# Antibody substitutions against a Haloferacaceae MYM-type domain-containing protein

The target is an MYM-type domain-containing protein from Haloferacaceae.

Target sequence: MPLSEYTGQSPLGNEDATVVRVVPHRLWQPGQTRTEACTNCGEELVLSEEHLLVVLEERGTRTRRYFSEESCIRAWLGEEKQD

Starting antibody Fv, numbered sequentially along each chain: VH: QVQLPESGPRLVKPSETLSLTCSVSGESINSNNDEWTWIRQHPGKGLEWIGNIDYTGVTYYSPSLKTRLTISIDTSKNQFYLRLNSATAADTAVYYCAREREYVSESHPSILIIDVWGQGTTVTVSS VL: DIVMTQSPLSLPVTPGEPASISCRSSQSVVNRDGVTLLDWYLQKPGQSPQLLIYLVSNRFSGVPDRFSGSGSGTYFTLKISRVEAEDVGVYYCMQGLRIPYTFGQGTKVEIK

The two are predicted to dock like this:
């Protein structure tokens, strides 16, 4: 349940990348409302409204990914997969 | 406007700890759009990135300084700090604090860019 | 570490003439998303550095359009189409792809 439990995990198909931070997030940029797609499901996110940020590290490089909800993070990491 | 004044002792003796404070004004340091950065400039030389910290306390350090370096943050005081242990003459520099801010546009995803610098403070390490 | 190499290191100019500064990285500074993490800073005499150009070619807010950036891969250029007296100072390129982030040695632009 805590967002910190995802730290140390890797996305499906990219074992070189590691989650280093997961937080609630908003982005304010002057003059425009920006939208982005959720990394997992493609849902349009209005960035000035609350969403989730995942920060990844891969060989000293950091990338930021946006998610609509926690279940999308779990699916993207492969935790919801069942055999 | 956001300002990032640096403060701390200007003279540090060899083997002692270099300690600096960056006091953020004009915005909250408790921001998930920003990371807070130390950069130094050696006399007659260029710029060296030291490391950064986010509001949750997650740090990234230059590998060459990592064993001596601590960056910390106090969101209640709107300040972040640099400590560099075992100072030598090679640590003599102008020290800047800076803000790395998140930007996104149609042409690129989220990226952090150093967009605001403090005025700098000179620290001399000498007997 | 990614080494950033600037040329020239000293650039005397006459006002009104163009100036060009090159920056070369020891390896690619392009991230997984195809974004090139190459920025340019100007440090005017007695001042802190200030952001000029980010991500190769984007002028930061308030930067005059006489400044332009270009390049790809490992080779990048900052151009000033008509140098003004206020453009004197030291110009630095920086890669922001890989920790530690690294700067070029600087190019000192001065009026001759």

All structures and binding changes described here are computational predictions, not experimental observations.

## Heavy V104K

Problem: Is binding predicted to be gained or reduced with heavy V104K?

Solution: Reduced. In the parent sequence, this CDR-H3 valine rests against target L27, R34 and L47, and its backbone hydrogen-bonds to target Q29. The variant cannot be placed reliably on the target and is dropped. A long, positive lysine probably fits poorly beside leucines and an arginine.

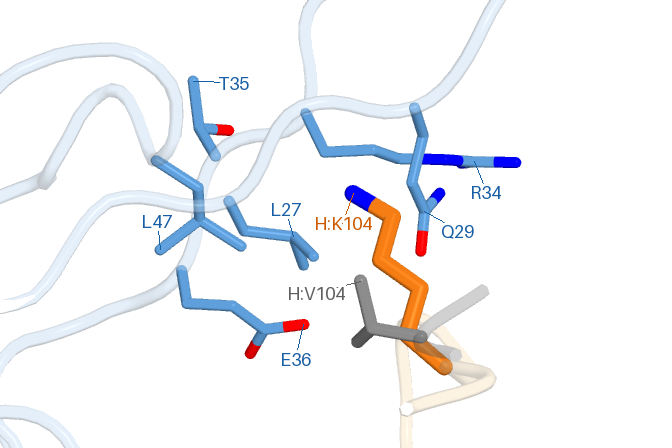
Heavy V104K laid onto the parent's pose near target L27, R34 and L47, with the old side chain gray, the new one orange and target residues blue. These views use one predicted model apiece and draw its polar contacts as dashes; only those that persist from model to model count as bonds in the text.

## Heavy N32M

Problem: With heavy N32M, would the modelled complex be more or less stable?

Solution: More stable. The CDR-H1 asparagine touches target H25 and hydrogen-bonds with target P24 and R64. Methionine gives up those bonds and lies against target H25 and R26, while heavy N33 loses its bond to H25. Nonpolar contact apparently outweighs the polar losses. This variant becomes the parent sequence.

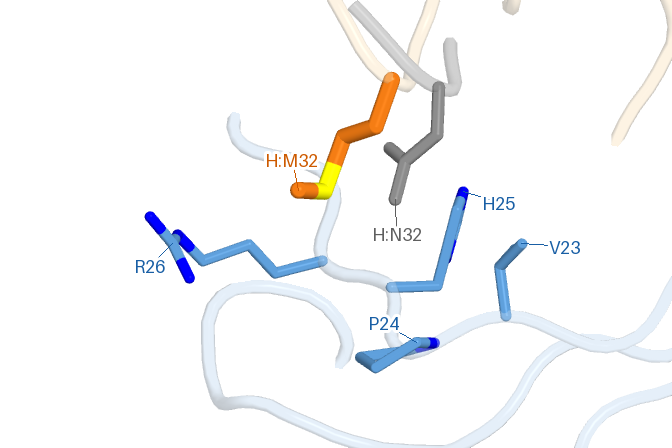
Heavy N32M with target P24, H25 and R26.

## Light R32I

Problem: Before light R32I is ordered, is it expected to hurt binding?

Solution: No, it is predicted to help. The CDR-L1 arginine forms a salt bridge with target E58, whereas isoleucine only grazes target T63 and R65. Target R34 also trades a salt bridge with heavy E106 for a hydrogen bond to the heavy S105 backbone. Removing a positive charge near an arginine-rich surface may explain the gain. The substitution joins heavy N32M in the parent sequence.

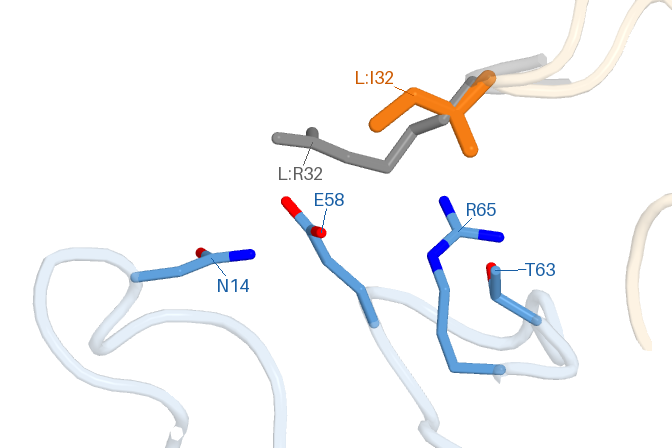
Light R32I with target E58, T63 and R65.

## Heavy E102L

Problem: What is the predicted effect of heavy E102L on affinity?

Solution: Affinity decreases sharply. This CDR-H3 glutamate hydrogen-bonds to target H25, touches target L27 and forms a salt bridge with target R64. Leucine can make neither polar interaction, which probably explains why no dependable binding arrangement emerges. The glutamate stays.

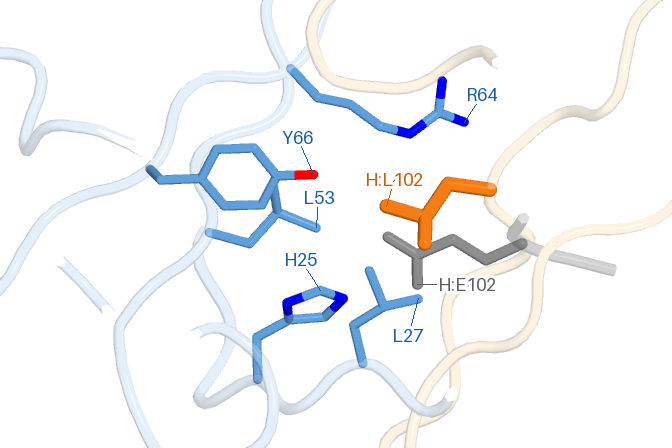
Heavy E102L with target H25, L27 and R64.

## Heavy Y60M

Problem: Would heavy Y60M help or hurt the modelled interaction?

Solution: Hurt. Methionine, like the CDR-H2 tyrosine, lies against target R62, but that arginine loses its salt bridge with heavy E35 and its hydrogen bond with light Y101. Target R34 switches back from heavy S105 to E106. The ring may hold R62 in place better than a flexible chain does, and it is retained.

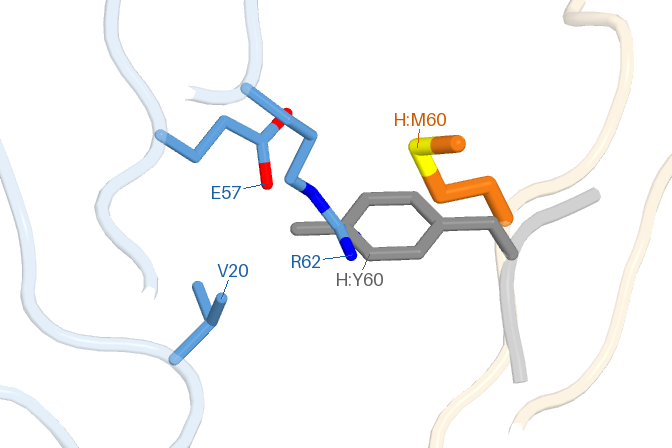
Heavy Y60M with target V20, E57 and R62.

## Heavy Y60N

Problem: Does heavy Y60N raise or lower predicted binding?

Solution: It lowers it. Asparagine scarcely reaches target R62, probably being too short to replace the tyrosine's broad face. Heavy L112 gains contact with target R64, but heavy S105 loses its backbone bond to target R34. The parent sequence stands.

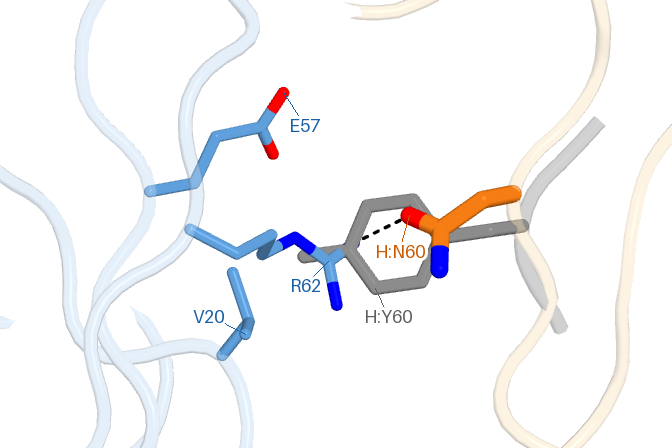
Heavy Y60N with target V20, E57 and R62.

## Heavy V104I

Problem: If heavy V104I goes in, is the complex expected to be more or less stable?

Solution: Less stable. Isoleucine keeps the backbone bond to target Q29 and the contacts with target L27 and R34, but meets target E36 instead of L47. Together with the lysine result, this suggests little room for anything larger than valine. The variant is set aside.

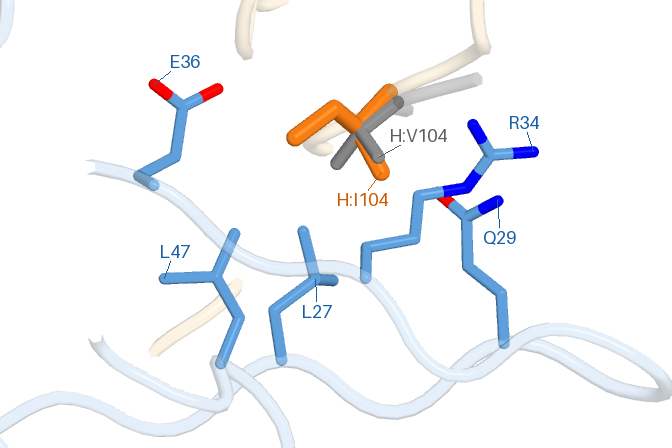
Heavy V104I with target L27, Q29, R34, E36 and L47.

## Heavy V104A

Problem: Would ordering heavy V104A cost any predicted binding?

Solution: No, it actually helps. Alanine gives up target L27 and L47 but keeps the Q29 backbone bond and the R34 contact. Heavy P109 now settles against target R34, although heavy S110 loses its hydrogen bond to target Y66. A smaller side chain may let CDR-H3 sit more snugly around R34. The parent sequence now carries heavy N32M/V104A and light R32I.

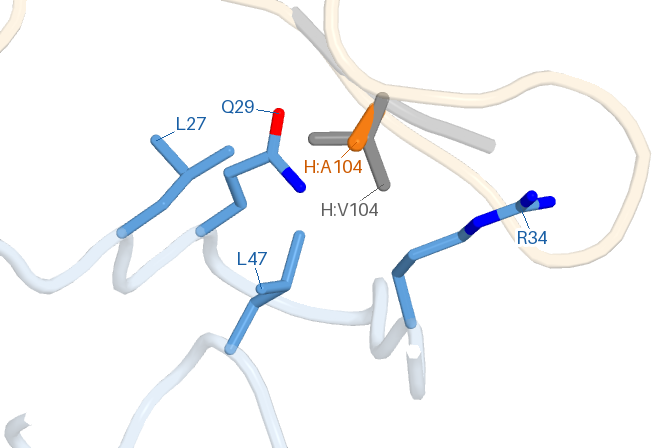
Heavy V104A with target L27, Q29, R34 and L47.

## Heavy V58T

Problem: How does heavy V58T affect computed affinity?

Solution: There is no discernible effect. Valine and the similarly shaped threonine both just brush target V20, so this CDR-H2 position seems peripheral. Heavy E35 loses its salt bridge with target R21, without an evident penalty. The valine stays.

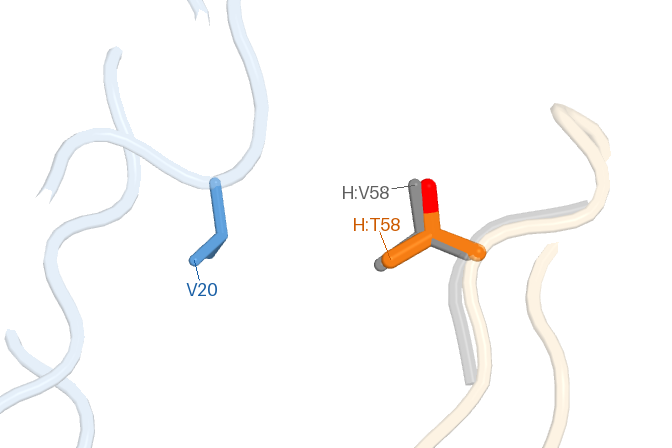
Heavy V58T with target V20.

## Heavy S110P

Problem: Is heavy S110P predicted to help or hurt the interaction?

Solution: Neither, really. The CDR-H3 serine skims target R64 and Y66, while proline fits against target L47 and Y66. Heavy N33, Y60 and E102 gain contacts with target W28, V20 and R64, respectively, but heavy A104 parts from target R34. These changes may offset each other, and the substitution is not kept.

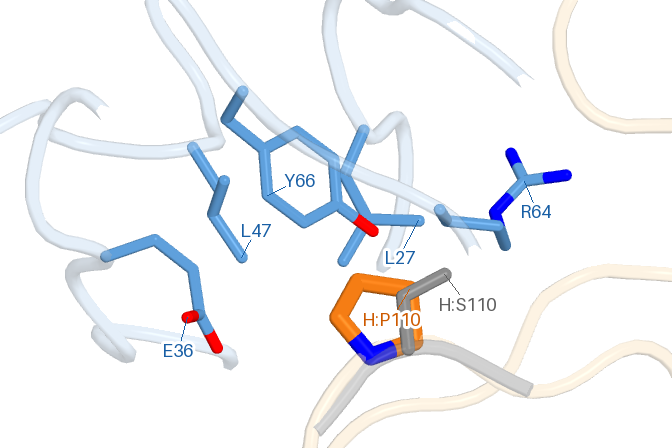
Heavy S110P with target L47, R64 and Y66.

## Heavy Y103F

Problem: Is modelled binding gained or reduced with heavy Y103F?

Solution: Reduced. The CDR-H3 tyrosine lightly touches target L27 and Q29, and phenylalanine brushes only Q29. Heavy S110 regains its bond to target Y66, while heavy P109 leaves target R34. The hydroxyl may support the loop's shape, since the faint direct contacts explain little. Tyrosine is retained.

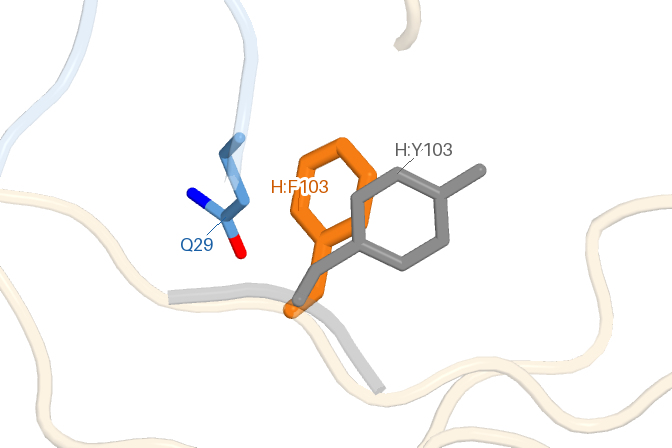
Heavy Y103F with target Q29.

## Light I32V

Problem: Would light I32V make the predicted complex more or less stable?

Solution: About equally stable. Both side chains only graze target T63 and R65. This fits the idea that the earlier gain here comes from removing arginine, with the size of its replacement mattering little. The parent sequence keeps isoleucine.

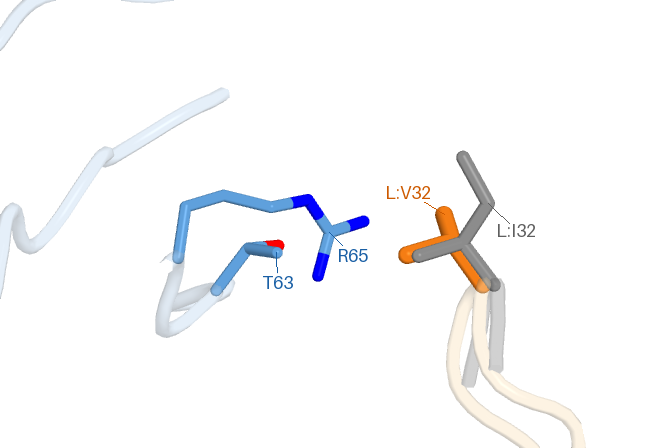
Light I32V with target T63 and R65.

## Heavy P109E

Problem: Before heavy P109E goes on an order sheet, is it expected to hurt binding?

Solution: Yes, predicted binding suffers badly. The CDR-H3 proline lies against target R34. Glutamate instead forms a salt bridge with target R65 and a hydrogen bond to the target R64 backbone, and heavy S110 bonds to target Y66. However, heavy A104 and E106 lose their backbone bonds to target Q29 and R34, respectively. Proline probably shapes the loop for those bonds, and it stays.

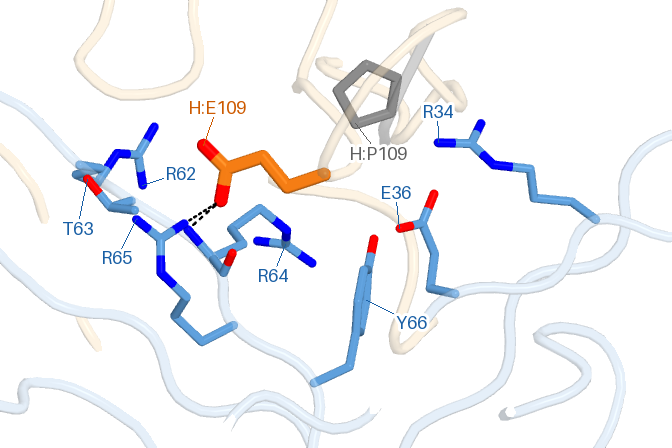
Heavy P109E with target R34, R64 and R65.

## Heavy L112Y

Problem: What does heavy L112Y do to predicted affinity?

Solution: It lowers it greatly. The CDR-H3 leucine makes only faint contact with target R62 and R64. Tyrosine presses against R64 and hydrogen-bonds to it, but heavy E106 loses its backbone bond to target R34. The bulky ring may displace the loop, though the contacts hardly explain so large a drop. The variant is discarded.

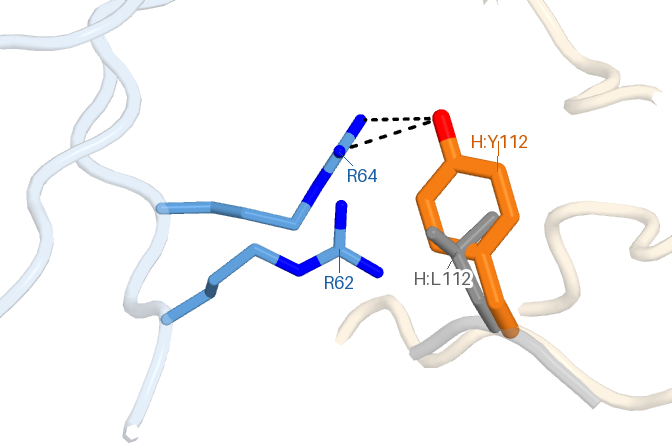
Heavy L112Y with target R62 and R64.

## Heavy Y60L

Problem: Would heavy Y60L help or hurt the computed interaction?

Solution: Hurt. Tyrosine in the current parent sequence spans target E57 and R62, while leucine reaches only R62. With methionine and asparagine also falling short, the broad aromatic side chain appears to suit this site, and it remains.

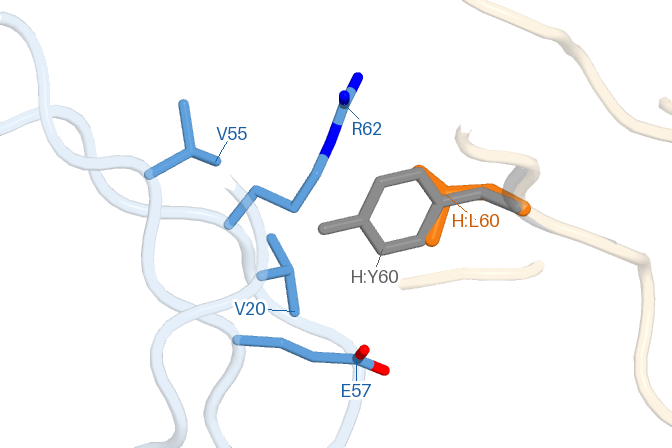
Heavy Y60L with target E57 and R62.

## Light D33G

Problem: Is binding expected to be gained or reduced with light D33G?

Solution: Greatly reduced. The CDR-L1 aspartate forms a salt bridge with target R65, whereas glycine makes no lasting contact. Heavy P109 also leaves target R34, although heavy S110 bonds to target Y66. The lost charge pair is the likely cause, perhaps along with a looser loop. Aspartate is kept.

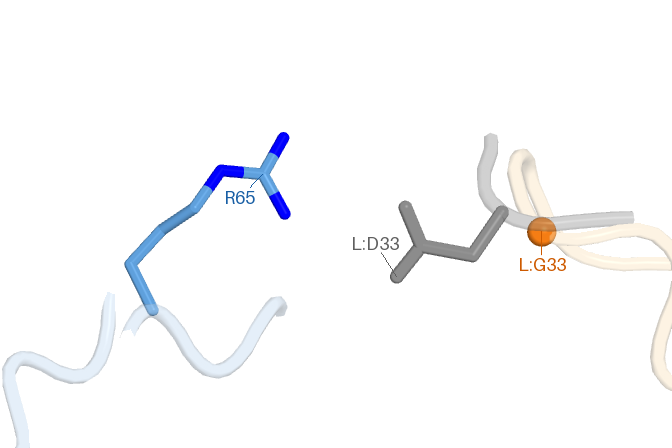
Light D33G with target R65.

## Heavy L112D

Problem: With heavy L112D, is the modelled complex more or less stable?

Solution: About equally stable. Aspartate replaces leucine's faint contacts with a salt bridge to target R64, which heavy E102 and S110 also press against. Heavy E35, however, loses its salt bridge with target R21, possibly cancelling the benefit. A compact residue seems better tolerated here than tyrosine. The parent sequence is unchanged.

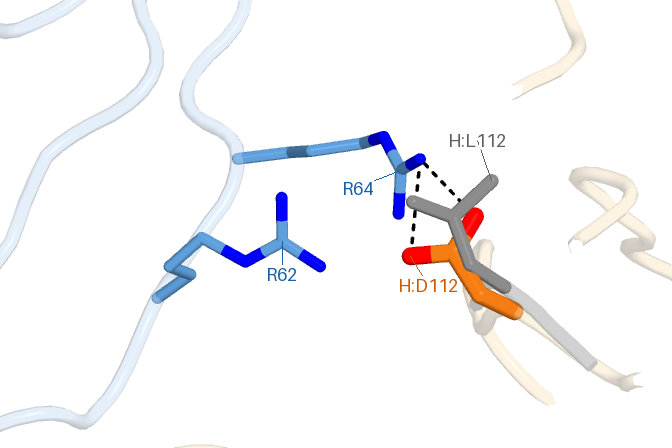
Heavy L112D with target R62 and R64.

## The resulting design and what the target favors

The best design carries heavy N32M/V104A and light R32I. It is predicted to bind far better than the starting antibody, with a confidently modelled interface.

Final sequence: VH: QVQLPESGPRLVKPSETLSLTCSVSGESINSMNDEWTWIRQHPGKGLEWIGNIDYTGVTYYSPSLKTRLTISIDTSKNQFYLRLNSATAADTAVYYCAREREYASESHPSILIIDVWGQGTTVTVSS VL: DIVMTQSPLSLPVTPGEPASISCRSSQSVVNIDGVTLLDWYLQKPGQSPQLLIYLVSNRFSGVPDRFSGSGSGTYFTLKISRVEAEDVGVYYCMQGLRIPYTFGQGTKVEIK

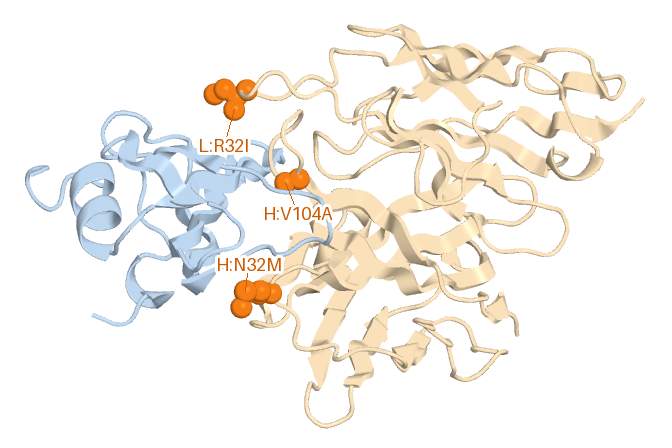
The final complex, with the target pale blue, the binder pale orange and side chains that differ from the start as orange spheres.

The predictions favor acidic side chains facing the arginines on the target's strands. Heavy E102 pairs with target R64 and light D33 with target R65, and replacing either is very costly. Heavy E35 and D54, never substituted here, pair with target R21, and E35 also with target R62. Heavy 60 does best as tyrosine, lying across target E57 and R62.

Along the target's loops, the predictions favor a close fit. Methionine at heavy 32 suits target H25 and R26. A small residue at heavy 104, tyrosine at 103 and proline at 109 appear to support CDR-H3 backbone bonds to target Q29 and R34. Light 32 does better with isoleucine or valine than with arginine.

The models disfavor larger side chains at heavy 104 and a bulky ring at heavy 112. They also give no reward for a new salt bridge or hydrogen bond that comes at the expense of existing ones, especially the backbone bonds to target R34.